The target is an alkylmercury lyase from Actinomycetes, or possibly one domain of it. The site considered here consists of a helix rich in alanine and charged residues, the loop after it, and the β-strand that follows.

Target sequence: MRITVLTVPDCPNAAVARDRVRAALAGRTAEVETVEVRDAAEAARWGMTGSPTVLLDGTDPFTRAGAEPSVSCRIYRHADGSADGAPSTDELRRVLGTG

The binder is a nanobody, starting from this sequence: QVQLVESGGGLVQAGGSLRLSCAASGRSLSNTYFGWYRQAPGKQRELVAAIYAAGGTAYGDFVKGRFTISRGNAKNTVYLQMNSLSVEDTAVYYCAAGDDRKQFFTTNGEEAYDYWGQGTQVTVSS

In silico complex, binder last:
């Protein structure tokens, strides 16, 4: 399994996204990479629909209908009604499944 | 390179509490994630707790809310607060560290951590 975290340079939520990916993967083997995406053309090439975007084997499990490639900040709304700039650890655990 | 020194181990009665500390020194500590591992005689080393670069945490299943990992203000000290200790918690406890900025890594137990401390003994008496 390969997990790709796509971010713009100096994204304030990049470390938060990596933290939550690592916490969701605790005890599991996976390859995790971070890719800096600098402009709209790269966003389209990589499939970044706002920073950060998390891909599982190249596919965004949190995609929304009508999402367009973008270098803007992305907002994630969580089941408990909260919102911030990365998928929650619980949401990531669910899309990664049980090992 | 990172150097890790554990302290705070010792003898404690069952039901008691103990606080372990890990002092880290070296370059580039701001993007370092930490873990506590333990190894009892005749057993394999196992994850106790991890704290990641932005403050996220994870715990081994056996912890069941009894232990808390935390990180000091300067991010160069990591703590493990251990409550409700039992004889089964007797082990050598190791502090470990890895670099969050790696482009590729595995997130499988010990292999995710590049630096290890010498270990501190925790002994829980009945």
């Amino acid at each position: 399994m390969r997990i790709t975290v796509l971010t713009v340079p100096d994204c304030p939520n990049a470390a938060v996204a990596r933290d939550r990916v690592r916490a969701a993967l605790a005890g599991r083997t996976a390859e995790v990479e971070t890719v800096e995406v600098r402009d709209a053309a790269e966003a389209a090439r990589w499939g970044m629909t706002g920073s950060p975007t998390v891909l599982l084997d190249g596919t965004d499990p949190f995609t929304r209908a009508g999402a367009e490639p973008s270098v803007s900040c992305r907002i994630y709304r969580h089941a408990d009604g909260s919102a911030d700039g990365a998928p929650s650890t619980d949401e990531l655990r669910r899309v990664l499944g049980t090992g | 390179q990172v150097q890790l020194v554990e302290s705070g181990g010792g003898l404690v009665q069952a039901g008691g509490s103990l606080r372990l500390s890990c002092a880290a020194s070296g370059r580039s500590l701001s993007n370092t994630y930490f873990g506590w591992y333990r190894q009892a005689p005749g057993k394999q080393r196992e994850l106790v707790a991890a704290i990641y670069a932005a403050g996220g945490t994870a715990y081994g299943d056996f912890v069941k809310g009894r232990f808390t990992i935390s990180r000091g203000n300067a991010k160069n000290t990591v703590y493990l607060q251990m409550n409700s200790l039992s004889v089964e918690d007797t082990a050598v406890y190791y502090c470990a560290a890895g670099d969050d900025r790696k482009q590729f890594f595995t997130t499988n137990g010990e292999e995710a951590y590049d630096y290890w401390g010498q270990g501190t003994q925790v002994t829980v008496s009945s």

All structures and binding outcomes here are computed, not measured. Each trial alters the incumbent, the best binder so far, and is compared with it.

Trial 1, A54L in CDR2, is predicted to be neutral. Neither the start nor the variant can be placed reliably on the target, so no contacts show what the larger side chain does. The start remains the incumbent.

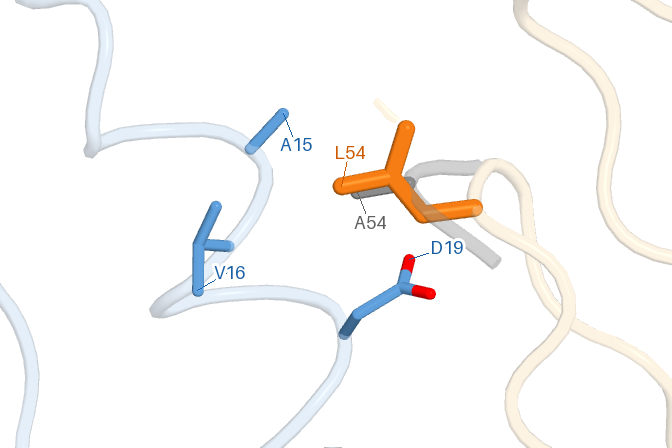
A54L beside target A15, V16 and D19, with the old side chain gray, the new one orange and target residues blue. Here and below, any dashes link polar atoms that lie close in one sampled model; some don't hold up in repeat predictions, and the text doesn't count them.

Trial 2 makes Y52H, also in CDR2, and is predicted to be deleterious. Histidine offers a smaller, more polar ring, but with both poses uncertain, the cause cannot be traced. Y52 stays.

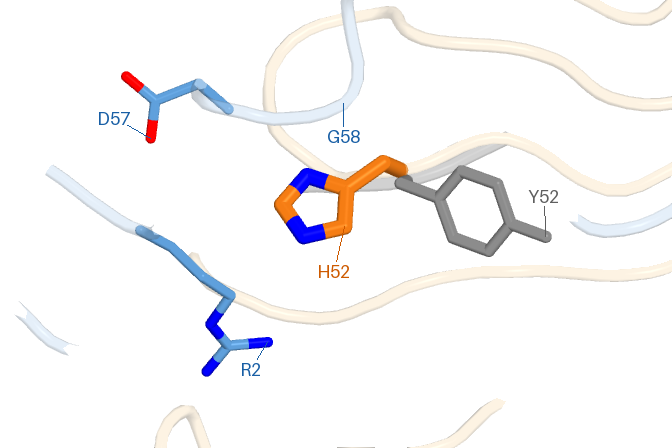
Y52H with target R2, D57 and G58, the old binder superposed on the new pose.

D99N, in trial 3, is likewise predicted to be deleterious and is dropped. It removes a negative charge from CDR3 with little change in shape, and there is still no dependable interface to interpret.

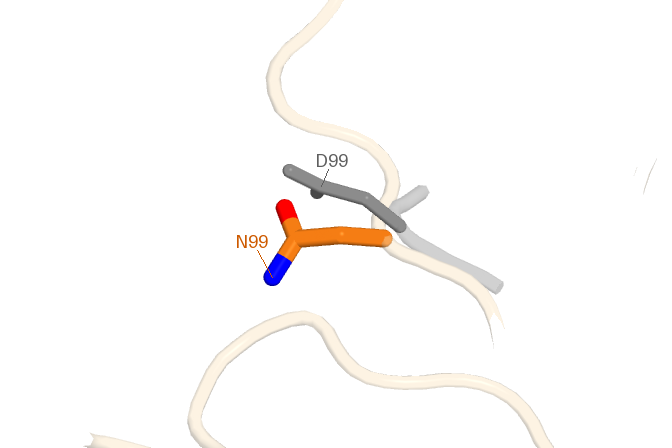
D99N, with no target residue near enough to draw.

In trial 4, the CDR2 substitution A53V is predicted to be beneficial. The binder now takes a defined pose, in which the V53 backbone hydrogen-bonds to target D19 on the helix. Since the bond uses the main chain, the branched valine may help indirectly, by steadying the loop. This variant becomes the incumbent.

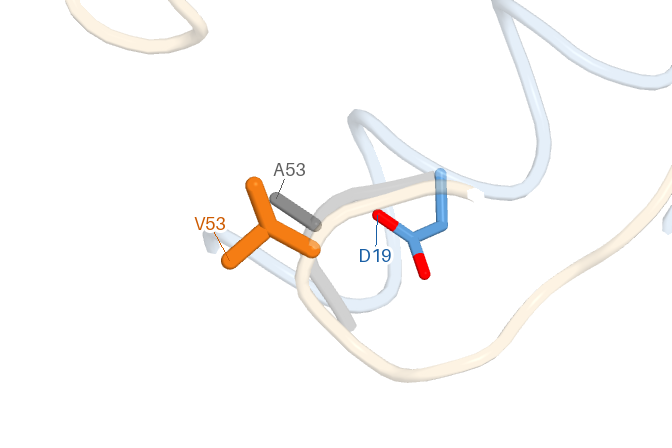
A53V beside target D19.

Trial 5, D100W in CDR3, is predicted to be strongly deleterious. The aspartate lies against target R18 and forms salt bridges with both it and target R22. With tryptophan the pose becomes uncertain, probably because a bulky, uncharged ring cannot replace that charge pairing.

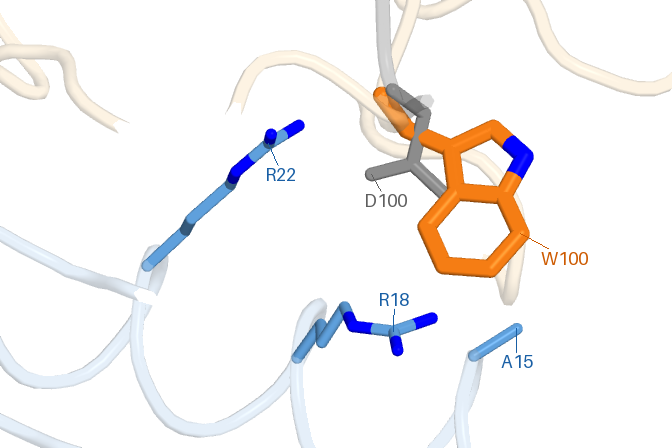
D100W with target A15, R18 and R22.

For Y33K, in trial 6, the prediction is also strongly deleterious. This CDR1 tyrosine rests on target R22 and hydrogen-bonds to it, whereas the lysine variant has no reliable placement. Losing the ring is a likely cause, and a positive charge near the arginine may add to the cost.

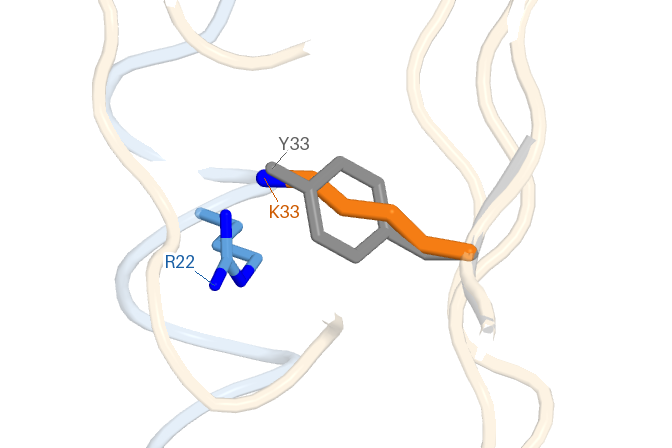
Y33K near target R22, the variant superposed on the earlier design's pose.

Trial 7, S28T+G56S, is predicted to be strongly beneficial. Binder position 28, in CDR1, makes no consistent target contact before or after. In CDR2, S56 keeps glycine's backbone hydrogen bond to target D19 and also fits against that residue. The closer fit is a plausible explanation, but neither substitution is tested alone. Both are carried forward with V53.

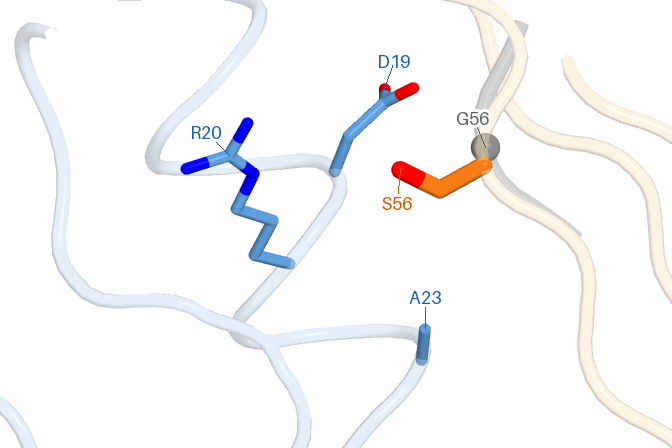
G56S with target D19, R20 and A23.

F104K, the CDR3 substitution of trial 8, is predicted to be strongly deleterious. Both side chains touch target E33 on the strand, and lysine gains no salt bridge despite its opposite charge. The contacts do not explain the loss, though the ring may help shape CDR3.

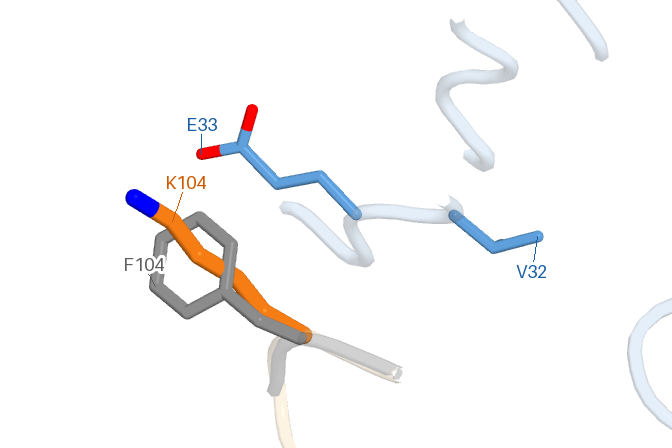
F104K with target V32 and E33.

Trial 9 combines S56H+F105Y and is predicted to be strongly deleterious. H56 keeps its backbone bond to target D19, adds hydrogen bonds to target D19 and R20, and lies against both. In CDR3, Y105 preserves phenylalanine's contacts with target R22 and V32, including the main-chain bond to V32. Elsewhere, binder F104 gains contact with target R2 and E31, while binder A58 leaves target A23. The interface appears to shift unfavorably despite the added contacts, and neither substitution can be singled out.

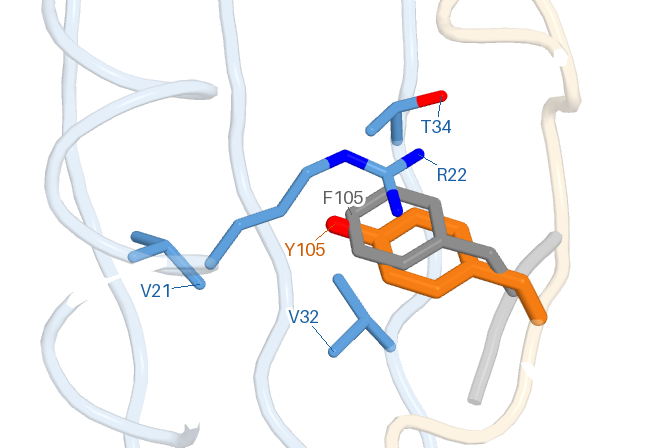
F105Y with target V21, R22, V32 and T34.

Y52T, in trial 10, is predicted to be strongly deleterious. The tyrosine spans target D19, R22 and A23 along the helix. Threonine is probably too short to cover that surface, and the pose is no longer well defined.

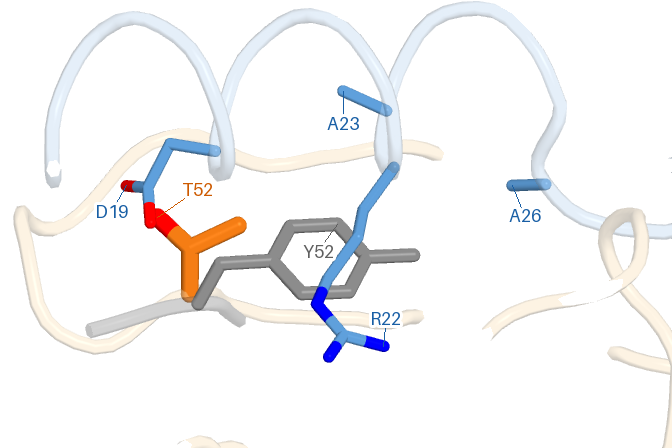
Y52T with target D19, R22, A23 and A26, the variant superposed on the earlier design's pose.

Trial 11 tests A54F, with a deleterious prediction. Like alanine, phenylalanine touches target A15, V16 and D19 and bonds to D19 through its backbone. New contacts link binder T57 to target R93, and binder D100 and F105 to target R18. However, binder G55 and S56 lose their backbone bonds to target D19, and binder Y33 loses its bond to target R22. The ring may push CDR2 out of position. Leucine's neutral result says little about the room here, since that variant has no settled pose.

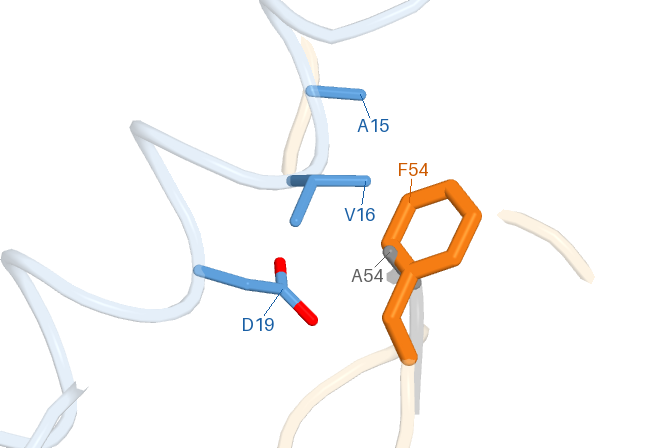
A54F with target A15, V16 and D19.

In trial 12, Y33V is predicted to be strongly deleterious. Valine has neither tyrosine's reach nor a hydroxyl to offer target R22, and the placement becomes unreliable. Since lysine fares similarly, the shared cause is probably the missing tyrosine rather than charge alone.

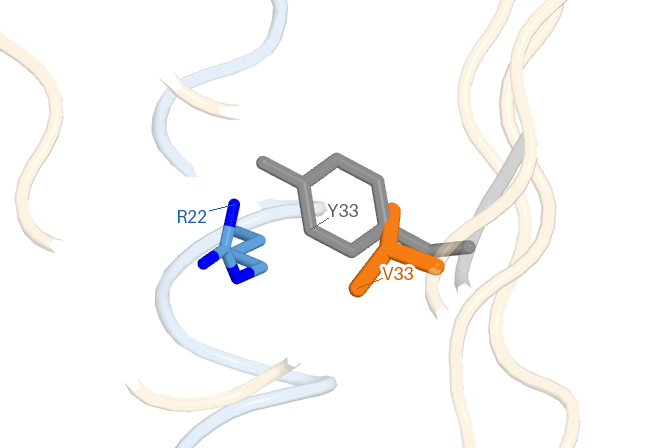
Y33V beside target R22.

Trial 13, F105I, is predicted to be strongly deleterious too. Isoleucine touches only target E31, giving up the contacts with target R22 and V32 and the main-chain bond. Binder Q103, F104 and T107 also lose contacts with target T34, E33 and L25, respectively, and a new bond from binder Y52 to the target R22 backbone does not compensate. The phenyl ring appears to anchor CDR3 between helix and strand.

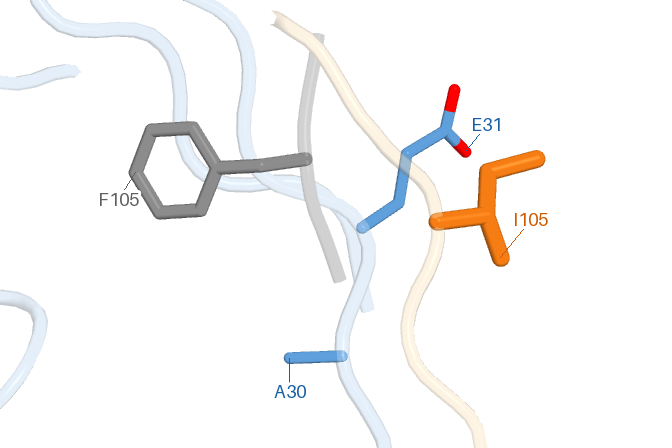
F105I with target A30 and E31, the old binder superposed on the new pose.

The pair Y52F+F105Y, in trial 14, is predicted to be deleterious. One ring loses a hydroxyl and the other gains one, yet both keep their target contacts, leaving the result unexplained. F105Y also appears in the unfavorable pair of trial 9, which makes it suspect without isolating its effect.

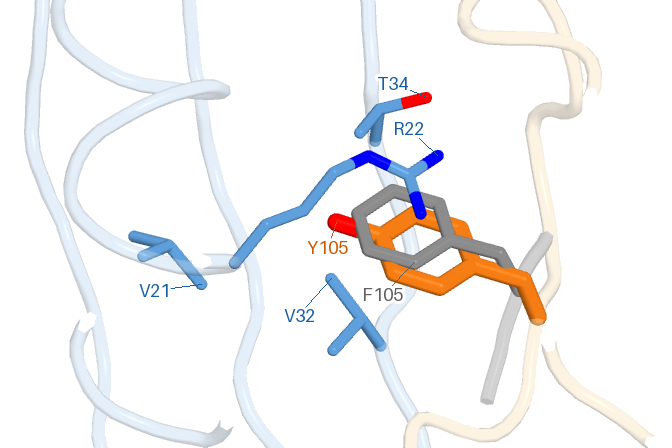
F105Y among target V21, R22, V32 and T34.

Trial 15 makes G109A in CDR3 and is predicted to be neutral. Neither residue consistently meets the target. A close approach between the like charges of binder D100 and target D19 disappears without evident benefit, so the incumbent keeps G109.

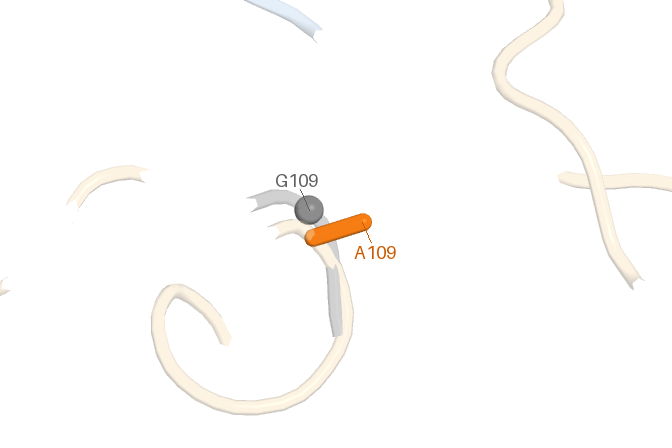
G109A, with no target residue within drawing range.

With V53K, trial 16 is predicted to be strongly deleterious. The backbone bond to target D19 survives, so the contacts give no explanation. Valine outranks both alanine and lysine here, suggesting that a compact, branched hydrophobic side chain supports the loop better.

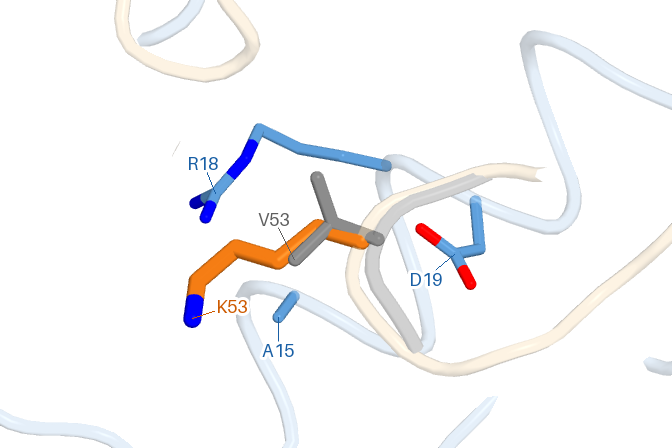
V53K with target A15, R18 and D19.

Trial 17, T107F in CDR3, is predicted to be strongly deleterious. Threonine sits against target L25, and its hydroxyl bonds to the backbone of target R28 and A30. Phenylalanine keeps the L25 contact and a main-chain bond to A30, and also reaches target R22 and V32, while binder Y52 gains a bond to the R22 backbone. These gains apparently cannot replace a small hydroxyl group that satisfies the target loop's exposed backbone.

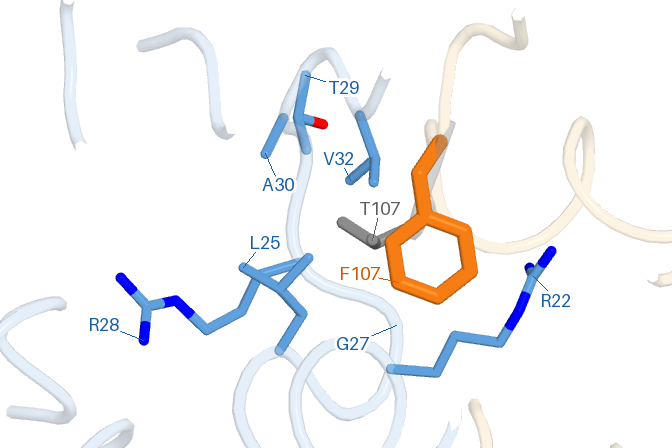
T107F with target R22, L25, G27, R28, T29, A30 and V32.

E111K, in trial 18, is predicted to be beneficial and is kept. This CDR3 position has no persistent target contact with either charge, although binder F105 now also touches target T34. The effect is presumably indirect, through loop shape or longer-range electrostatics.

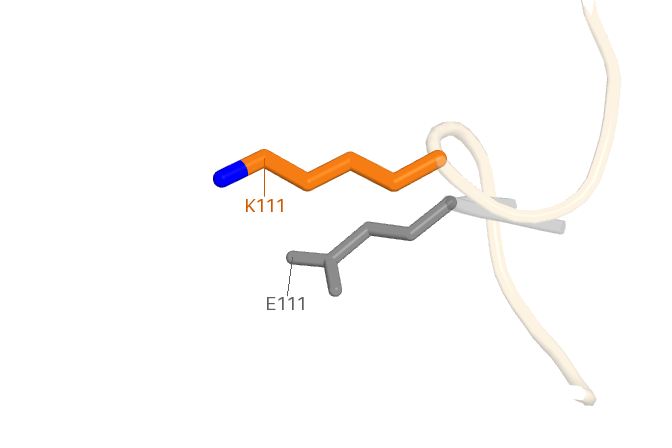
E111K, with no target residue close enough to show.

The best design overall is S28T+A53V+G56S+E111K, which ranks far above the start and has a confidently predicted interface.

Its sequence is: QVQLVESGGGLVQAGGSLRLSCAASGRTLSNTYFGWYRQAPGKQRELVAAIYVAGSTAYGDFVKGRFTISRGNAKNTVYLQMNSLSVEDTAVYYCAAGDDRKQFFTTNGEKAYDYWGQGTQVTVSS

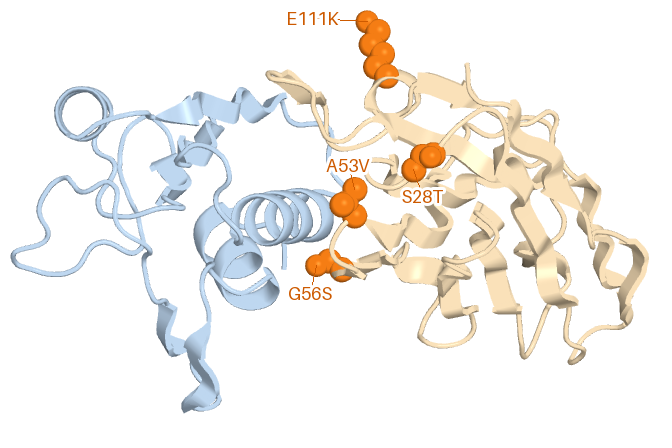
The whole final complex, with the target pale blue, the binder pale orange and side chains that differ from the start as orange spheres.

The predictions favor a binder that holds the target's helix, loop and strand together. On the helix, target D19 takes backbone hydrogen bonds from binder positions 53 to 56, where valine is preferred at 53, followed by small residues. Target R18 and R22 are matched by aspartate at binder position 100, and tyrosines at binder positions 33 and 52 cover R22 and its neighbors.

Along the strand and loop, binder Q103, F105 and T107 pair their main chains with target T34, V32 and A30. The favored binder side chains here are phenylalanine at 104 and 105 and threonine at 107, with lysine preferred to glutamate at the noncontacting position 111. The predictions argue against replacing the interface aromatics with smaller or charged residues, and against adding bulk at 54, 100 or 107, where new contacts can come at the price of well-placed hydrogen bonds or salt bridges.